The starting design is a 63-residue minibinder that lies against a largely helical face of the transcriptional regulator MntR, from an unclassified member of the candidate division Zixibacteria. All structures and binding effects described here come from computation, and none has been measured.

Target sequence: MNKTGRINHKPILKIGQLSESLEDYLEIIFELAQKQGAARVRDIAKAKKVQMPSVTSALKRLEKESLITYEAREFARLTSQGENLARSLLKRHYFLKSFLVDILKVDPKTAAKDACSMEHALSQKTMSRFYDFSEFLGAGKNGIRDILKSYHDRQHKND

Starting design: SRIERYERLLASDDPLDRYLGVFRYFFFDDDDSGFGYDGDPLSDAQFEEALRAIRAYLERLAR

Structure prediction before any mutation:
Amino acid sequence: MNKTGRINHKPILKIGQLSESLEDYLEIIFELAQKQGAARVRDIAKAKKVQMPSVTSALKRLEKESLITYEAREFARLTSQGENLARSLLKRHYFLKSFLVDILKVDPKTAAKDACSMEHALSQKTMSRFYDFSEFLGAGKNGIRDILKSYHDRQHKND
Amino acid sequence: SRIERYERLLASDDPLDRYLGVFRYFFFDDDDSGFGYDGDPLSDAQFEEALRAIRAYLERLAR
Repeated sequence: MNKTGRINHKPILKIGQLSESLEDYLEIIFELAQKQGAARVRDIAKAKKVQMPSVTSALKRLEKESLITYEAREFARLTSQGENLARSLLKRHYFLKSFLVDILKVDPKTAAKDACSMEHALSQKTMSRFYDFSEFLGAGKNGIRDILKSYHDRQHKND
Repeated sequence: SRIERYERLLASDDPLDRYLGVFRYFFFDDDDSGFGYDGDPLSDAQFEEALRAIRAYLERLAR
């Protein structure tokens, strides 16, 4: 049974059903909570570079969606649904970043910025094709590596 | 082991190996039948392990 497989009366949220801003908050909360079990409002504000009232407003919206519990006006803890959604966003982020860097040879700074935008914008249908393509590349013959090397050599020549 | 397999790919000189290492480390476990876009959910420990390794790899590239 997955973390979101418990019986509940609310629909399970997927990537793209929240605003991009709220998805960013959820990822930040996940990363902070990995160290301490919960995320402090002030630490979220620092990471997002916003004022604490903006954080509080976002936390109330995330709590309304049952993605966090907001305790003592100070701490956000992920629910199982919140953790599952945050994990999905993080997997999408780093997968896209690695494609941009290692396959397309986009510089790491640009790739980080673009992956951050792409993770919220791409439909699940498009992501499924990325995953299918990745499985195809993994099953590929030696020719695929030669093609990629030729492309990569071209990129270095034009530095 | 899972750790040895995927961290070896992330350390490869071949960029396709590194990319596939990221893809497989997040989306497959050792018992997968070799097909699964989202795979079965990783345990908390497996997810933290994968995230730590992949983040460290990509942050080294960014300097």

The binder's second helix lays L16, Y19, L20 and F23 over a mostly nonpolar patch that includes target F95, F99, I103, Y131 and L137. At the near end of this helix, binder D14 and D17 form salt bridges with target R145, and binder R18 forms one with target D102. A long loop follows, with F35 and Y37 resting on the target. The third helix places F47 against target F30, R87 and K91, and lines up L51, I54, R55 and L58 around target Y94.

## Round 1: V22 and R55

The model suggests that V22->I + R55->E leaves affinity for the target lower than before. Binder position 22 sits against target S98 with either side chain. At position 55, glutamate keeps the hydrogen bond to target Y94, but the arginine's salt bridge with target E31 gives way to two neighboring negative charges. That repulsion is the likeliest cost, although binder R18 and F26 also lose some packing. The starting design stays in place.

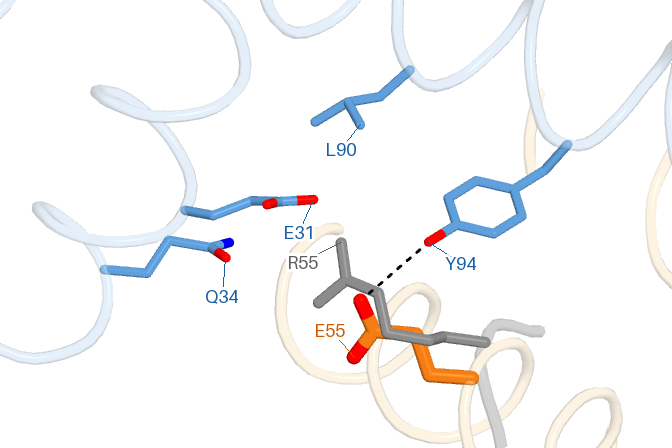
R55->E near target E31, Q34, L90 and Y94, with the old side chain in gray, the new one in orange and target residues in blue. Throughout, dashed lines are the polar contacts of just the one model drawn; a bond that most other predictions lack is treated as absent in the text.

## Round 2: F47 and R55

One would expect the F47->L + R55->Q variant to bind much more weakly than the best design so far. It cannot be placed reliably on the target, so only the old contacts offer clues. Leucine has less surface than phenylalanine to offer target F30, R87 and K91, and neutral glutamine cannot form a salt bridge with target E31. Either loss could matter, and the pair is dropped.

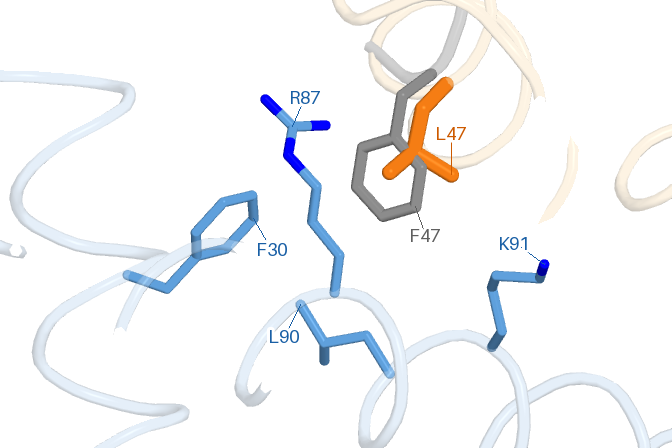
F47->L among target F30, R87, L90 and K91.

## Round 3: F23 and P41

For the F23->I + P41->K variant, predicted affinity falls sharply, and no dependable binding geometry emerges. Binder F23 lies among target F95, Y131, S134 and E135, a space that isoleucine, which branches next to the backbone, may fit poorly. P41 has no lasting contact, but a lysine there would add positive charge to a loop that passes target R87. Neither explanation is tested alone, and neither substitution is kept.

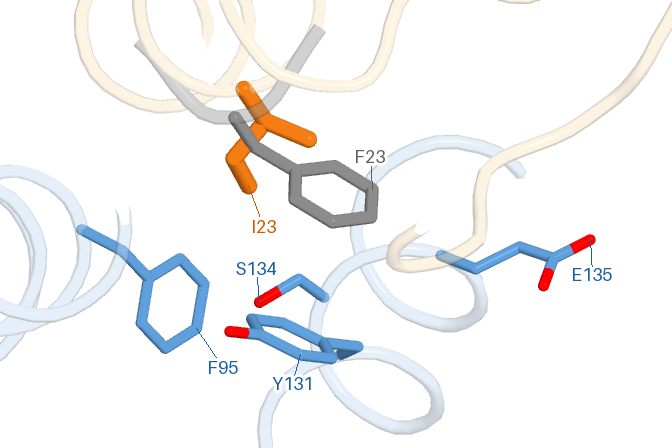
F23->I among target F95, Y131, S134 and E135.

## Round 4: V22, F35, Y37 and L51

The V22->Y + F35->N + Y37->M + L51->M change is predicted to hurt binding badly, leaving the binder's placement uncertain. It removes the loop's aromatic rings from target E135 and Y131 and alters a contact with target Y94. It also puts a large ring where a small valine meets target S98. Crowding there is plausible, but the four effects cannot be separated, and the set is discarded.

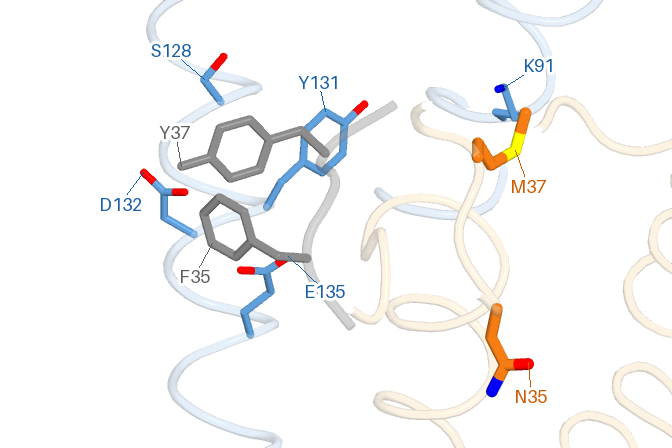
Y37->M and F35->N near target K91, S128, Y131, D132 and E135, with the variant laid onto the earlier design's pose.

## Round 5: Y37

The model suggests that Y37->D leaves affinity about where it was. The binder's tyrosine rests on target Y131, whereas the aspartate finds no regular partner. Meanwhile, binder R24 gains a salt bridge with target E135. Either the ring contributes little in this design or the new charge pair makes up for it. The substitution is not adopted.

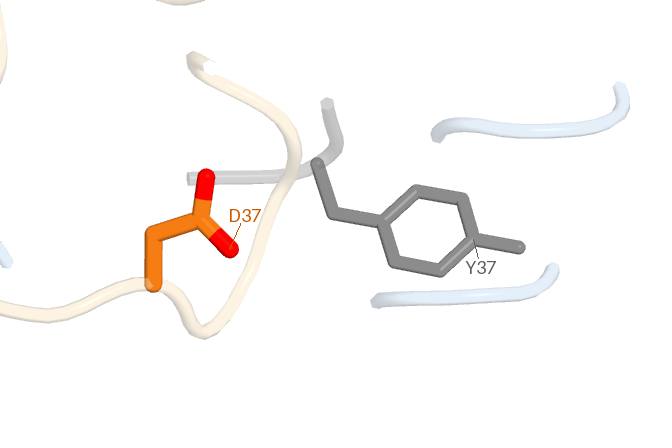
Y37->D with the old binder laid onto the new pose, and no target residue near enough to be drawn.

## Round 6: F35 and D44

One would expect the F35->Y + D44->M variant to bind about as tightly as the best design so far. Binder position 35 loses its contact with target E135. At position 44, aspartate is attracted to target R87 but sits close to the like charge of target E83. Methionine gives up both effects and nestles against those residues and target F30. Gains and losses may roughly cancel, and the starting design remains the reference.

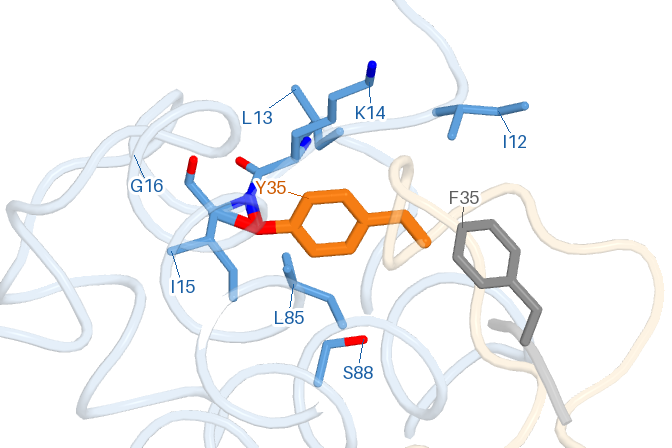
F35->Y with the old binder laid onto the new pose, showing target I12, L13, K14, I15, G16, L85 and S88.

## Round 7: D17, L51, L58 and L61

For the D17->E + L51->I + L58->Q + L61->M variant, computed affinity falls. Although glutamate keeps the charge at binder position 17, it only grazes target R145 and the salt bridge is lost, a reminder that side-chain length matters in a charge pair. Binder Q58 gains a hydrogen bond to target K97 but leaves target Y94. Binder I51 still meets that tyrosine, and position 61 stays marginal. The lost contacts may explain the decline, and the set is rejected.

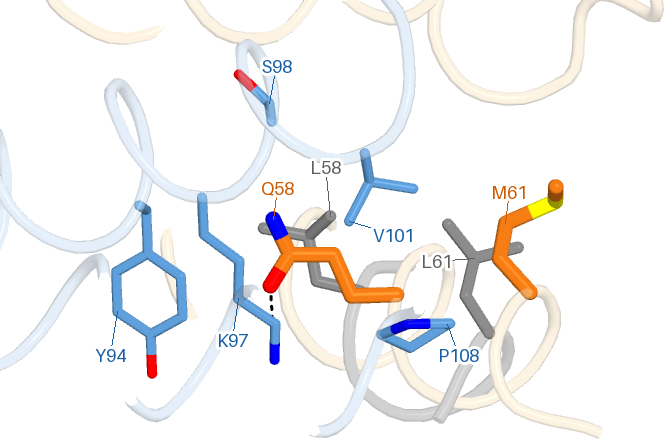
L58->Q and L61->M beside target Y94, K97, S98, V101 and P108.

## Round 8: Y19, L20, L42 and R55

The Y19->L + L20->F + L42->P + R55->N change hurts predicted binding. Binder L19 keeps the tyrosine's neighbors but cannot hydrogen bond to target S134, and binder F20 loses touch with target L137. Proline at 42 preserves the backbone hydrogen bond to target R87. The short asparagine at 55 loses both the salt bridge with target E31 and the hydrogen bond to target Y94. Any of these losses could contribute, and the variant is set aside.

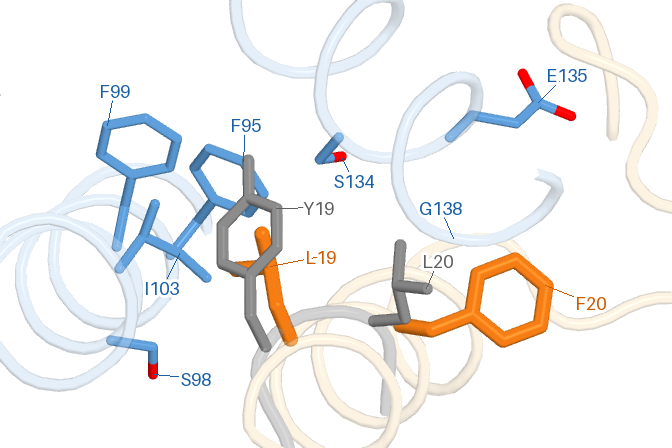
Y19->L and L20->F near target F95, S98, F99, I103, S134, E135 and G138.

## Round 9: P15, D17, G36 and F47

The model suggests that P15->H + D17->K + G36->K + F47->W leaves affinity far lower than before, with no trustworthy arrangement of the complex. Lysine at binder position 17 would face target R145 with a like charge. Histidine and tryptophan would add bulk where binder P15 meets target D102, K105 and H152 and where binder F47 meets target F30. The loop also loses a flexible glycine. All are possible causes, and none of the substitutions goes forward.

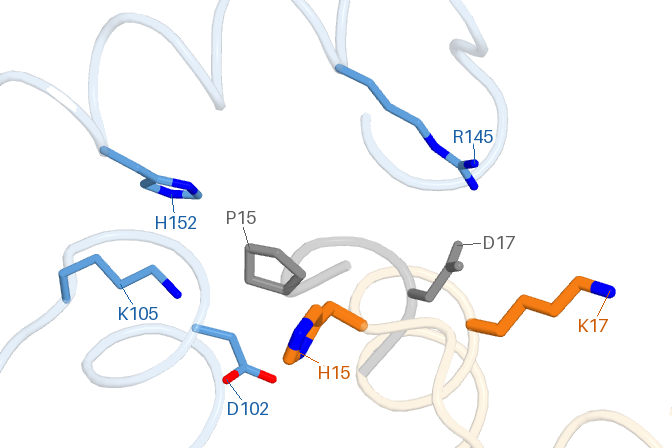
P15->H and D17->K near target D102, K105, R145 and H152.

## Round 10: D44, F47, R55 and A62

One would expect the D44->W + F47->Y + R55->T + A62->E variant to bind far more weakly than the best design so far. Its position on the target is unresolved. The substitutions remove the partners of target R87 and E31 and add a hydroxyl to the ring beside target F30, while binder position 62 hardly reaches the target to begin with. The combined disturbance to the third helix may be too much, and the starting design stands.

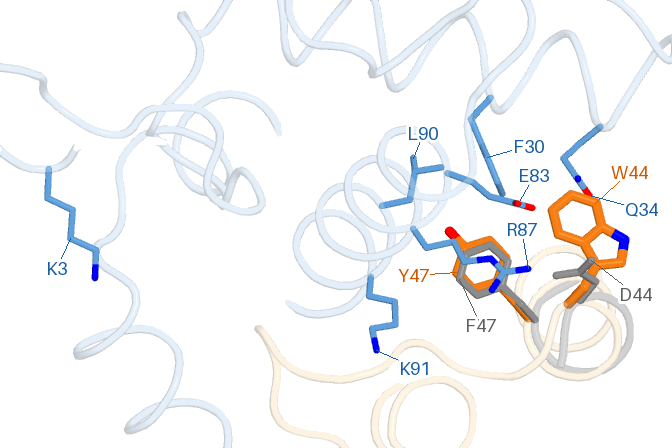
F47->Y and D44->W near target K3, F30, Q34, E83, R87, L90 and K91.

## Round 11: Y19 and Y57

For the Y19->L + Y57->L variant, modelled affinity falls steeply, and the binder has no well-defined placement. Binder Y19 hydrogen bonds to target S134 and binder Y57 to target D102, which leucine cannot do. Round 8 retained a defined complex with L19, so suspicion leans toward position 57 or the combination. The pair is not kept.

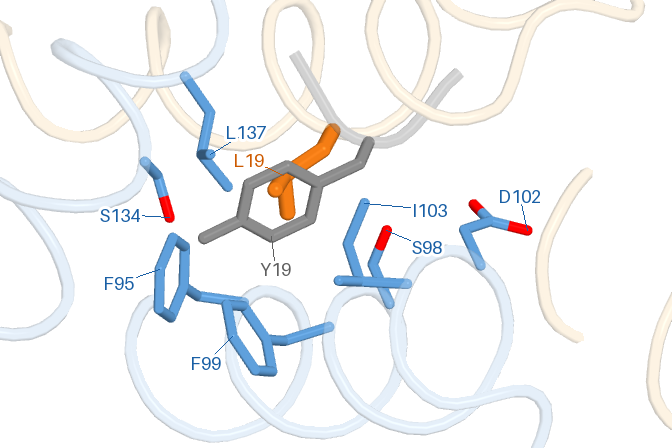
Y19->L among target F95, S98, F99, D102, I103, S134 and L137.

## Round 12: P41

The P41->N change is predicted to help binding. Neither side chain makes a persistent contact with the target, but nearby binder G39 gains a backbone hydrogen bond to target K91. Proline restricts the backbone, so replacing it may let the loop settle closer to the target. As the only substitution, P41->N takes the credit, and this variant becomes the best design so far.

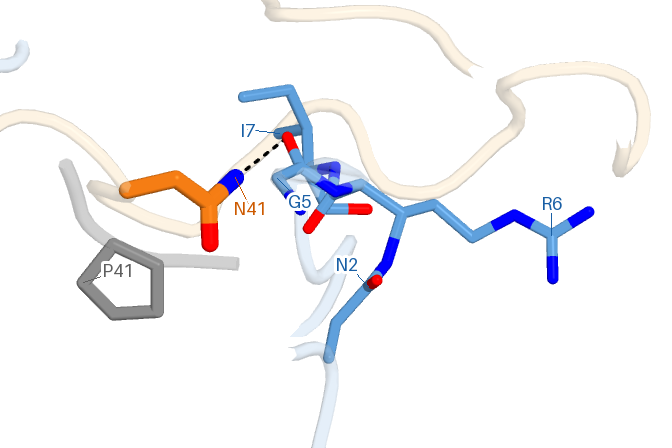
P41->N with target N2, G5, R6 and I7.

## Round 13: Y19, F23, Y37 and E59

The model suggests that Y19->L + F23->L + Y37->D + E59->A leaves affinity higher than before. The binder shifts on the target. Both leucines keep the neighbors of the rings they replace, though the hydrogen bond to target S134 is gone, and binder V22 now reaches target F95. Binder D37 leaves target Y131 and E135 for S88 and Q124 and forms a salt bridge with target R92. Position 59 stays out of contact, while binder P15 and R18 lose some packing.

Smaller side chains may let the second helix seat differently, but no single substitution can claim the gain. Y19->L appeared earlier in variants predicted to be weaker, and Y37->D alone was neutral, so context seems important. All four are carried forward with N41.

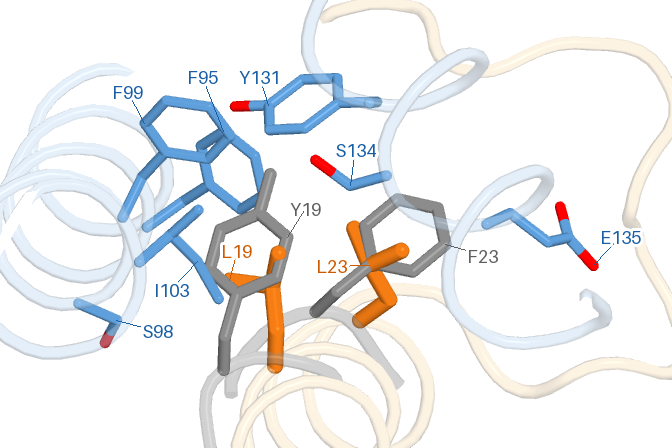
Y19->L and F23->L among target F95, S98, F99, I103, Y131, S134 and E135.

## Round 14: L16, L19, L23 and D40

One would expect the L16->Q + L19->I + L23->Q + D40->E variant to bind more weakly than the best design so far. Binder Q16 and I19 keep their neighbors, and position 40 has no stable partner in either design. Binder Q23, however, retains only target Y131, and the loop loses contacts with target S128, D132 and R92. Polar amides probably suit this nonpolar patch less well than leucines do. The round 13 design stays.

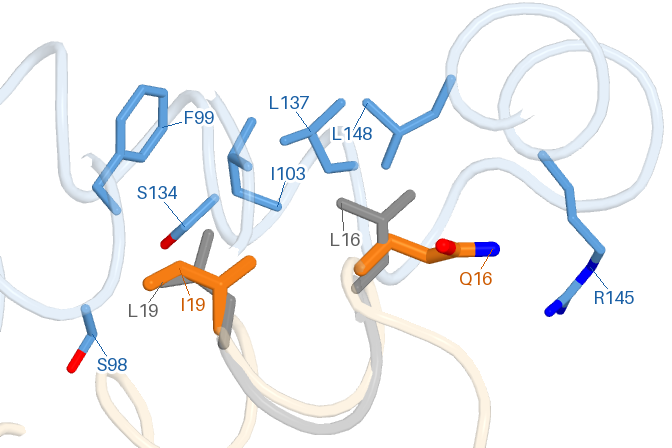
L19->I and L16->Q near target S98, F99, I103, S134, L137, R145 and L148.

## Round 15: D37 and L58

For the D37->Y + L58->Q variant, predicted affinity rises. Restoring the binder's tyrosine sacrifices the salt bridge with target R92 but lays a ring against target S128, Y131 and D132, taking over contacts that binder F35 gives up. Binder G39 regains its backbone hydrogen bond to target K91.

Binder Q58 stays against target Y94 and K97 while hydrogen bonding to target S98 and the backbone of Y94. It made neither bond in round 7, so the altered surroundings may suit it better. The two substitutions share the result, and both are carried forward.

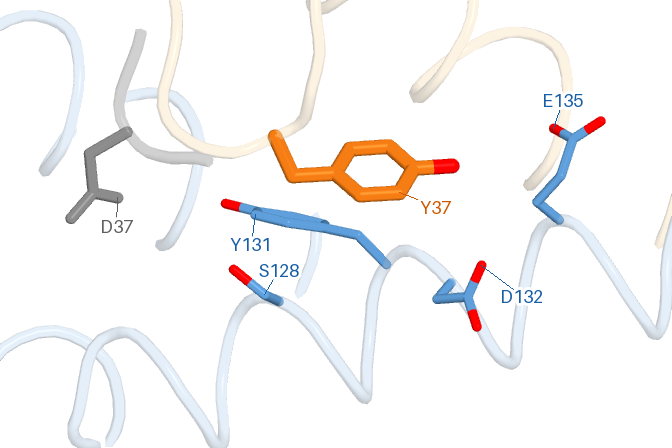
D37->Y beside target S128, Y131, D132 and E135, with the old binder laid onto the new pose.

## Round 16: R24 and G36

The R24->Y + G36->S change hurts computed binding. Binder R24 forms a salt bridge with target E135, which the uncharged tyrosine merely brushes. Position 36 has no consistent contact before or after, yet binder G39 loses its hydrogen bond to target K91. Either loss could be responsible, and the round 15 design is retained.

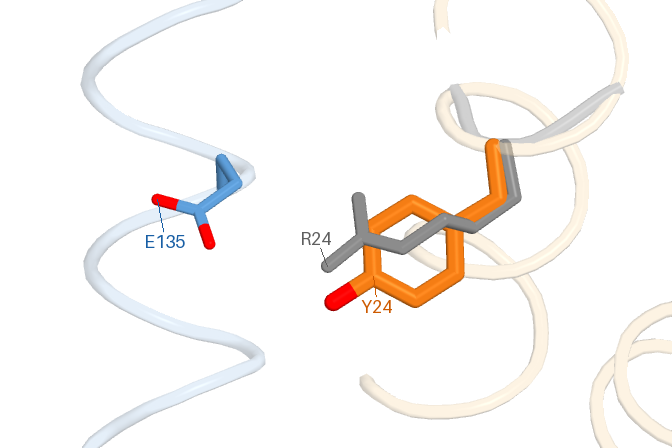
R24->Y beside target E135.

## Round 17: G36

The model suggests that G36->S alone leaves affinity lower than before. The serine does not engage the target, and the bond from binder G39 to target K91 again disappears. Glycine can adopt backbone angles that other residues resist, and the loop may need that freedom. The substitution is rejected. Since it suffices for a predicted decline, round 16 does not establish a separate cost for R24->Y.

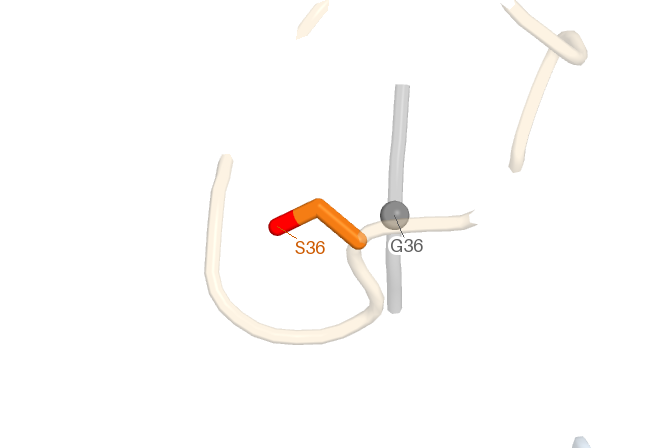
G36->S, with no target residue near enough to be drawn.

## The resulting design

The best design overall comes from round 15. It carries Y19->L + F23->L + P41->N + L58->Q + E59->A, with position 37 back at tyrosine. It is predicted to bind far better than the starting design, and its interface is modelled with confidence.

Final design: SRIERYERLLASDDPLDRLLGVLRYFFFDDDDSGFGYDGDNLSDAQFEEALRAIRAYQARLAR

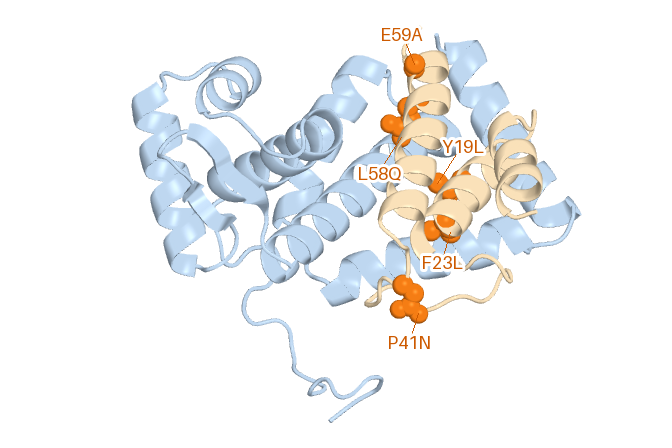
The whole final complex, with the target in pale blue, the binder in pale orange and side chains that differ from the start as orange spheres.

## What this target wants from a binder

Along the second helix, the predictions favor nonpolar side chains over the patch around target F95, F99, I103, Y131 and L137. Leucines at binder positions 16, 19, 20 and 23 serve well together, with F26 and F27 beside target K91. Complementary charges border this core: binder D14 and D17 for target R145, R18 for target D102, and R24 for target E135.

On the third helix, they favor keeping binder F47 against target F30, R55 paired with target E31, and Y57 bonded to target D102. Every variant that changed one of these fared worse, though always alongside other substitutions. Target Y94 is covered by nonpolar binder L51 and I54, with room at position 58 for a hydrogen-bonding glutamine.

In the binder's loop, the clearest evidence supports glycine over serine at 36 and asparagine over proline at 41, apparently because both help the backbone reach target K91. The predictions caution against restricting that loop, placing like charges opposite target E31 or R145, and putting polar side chains on the nonpolar patch.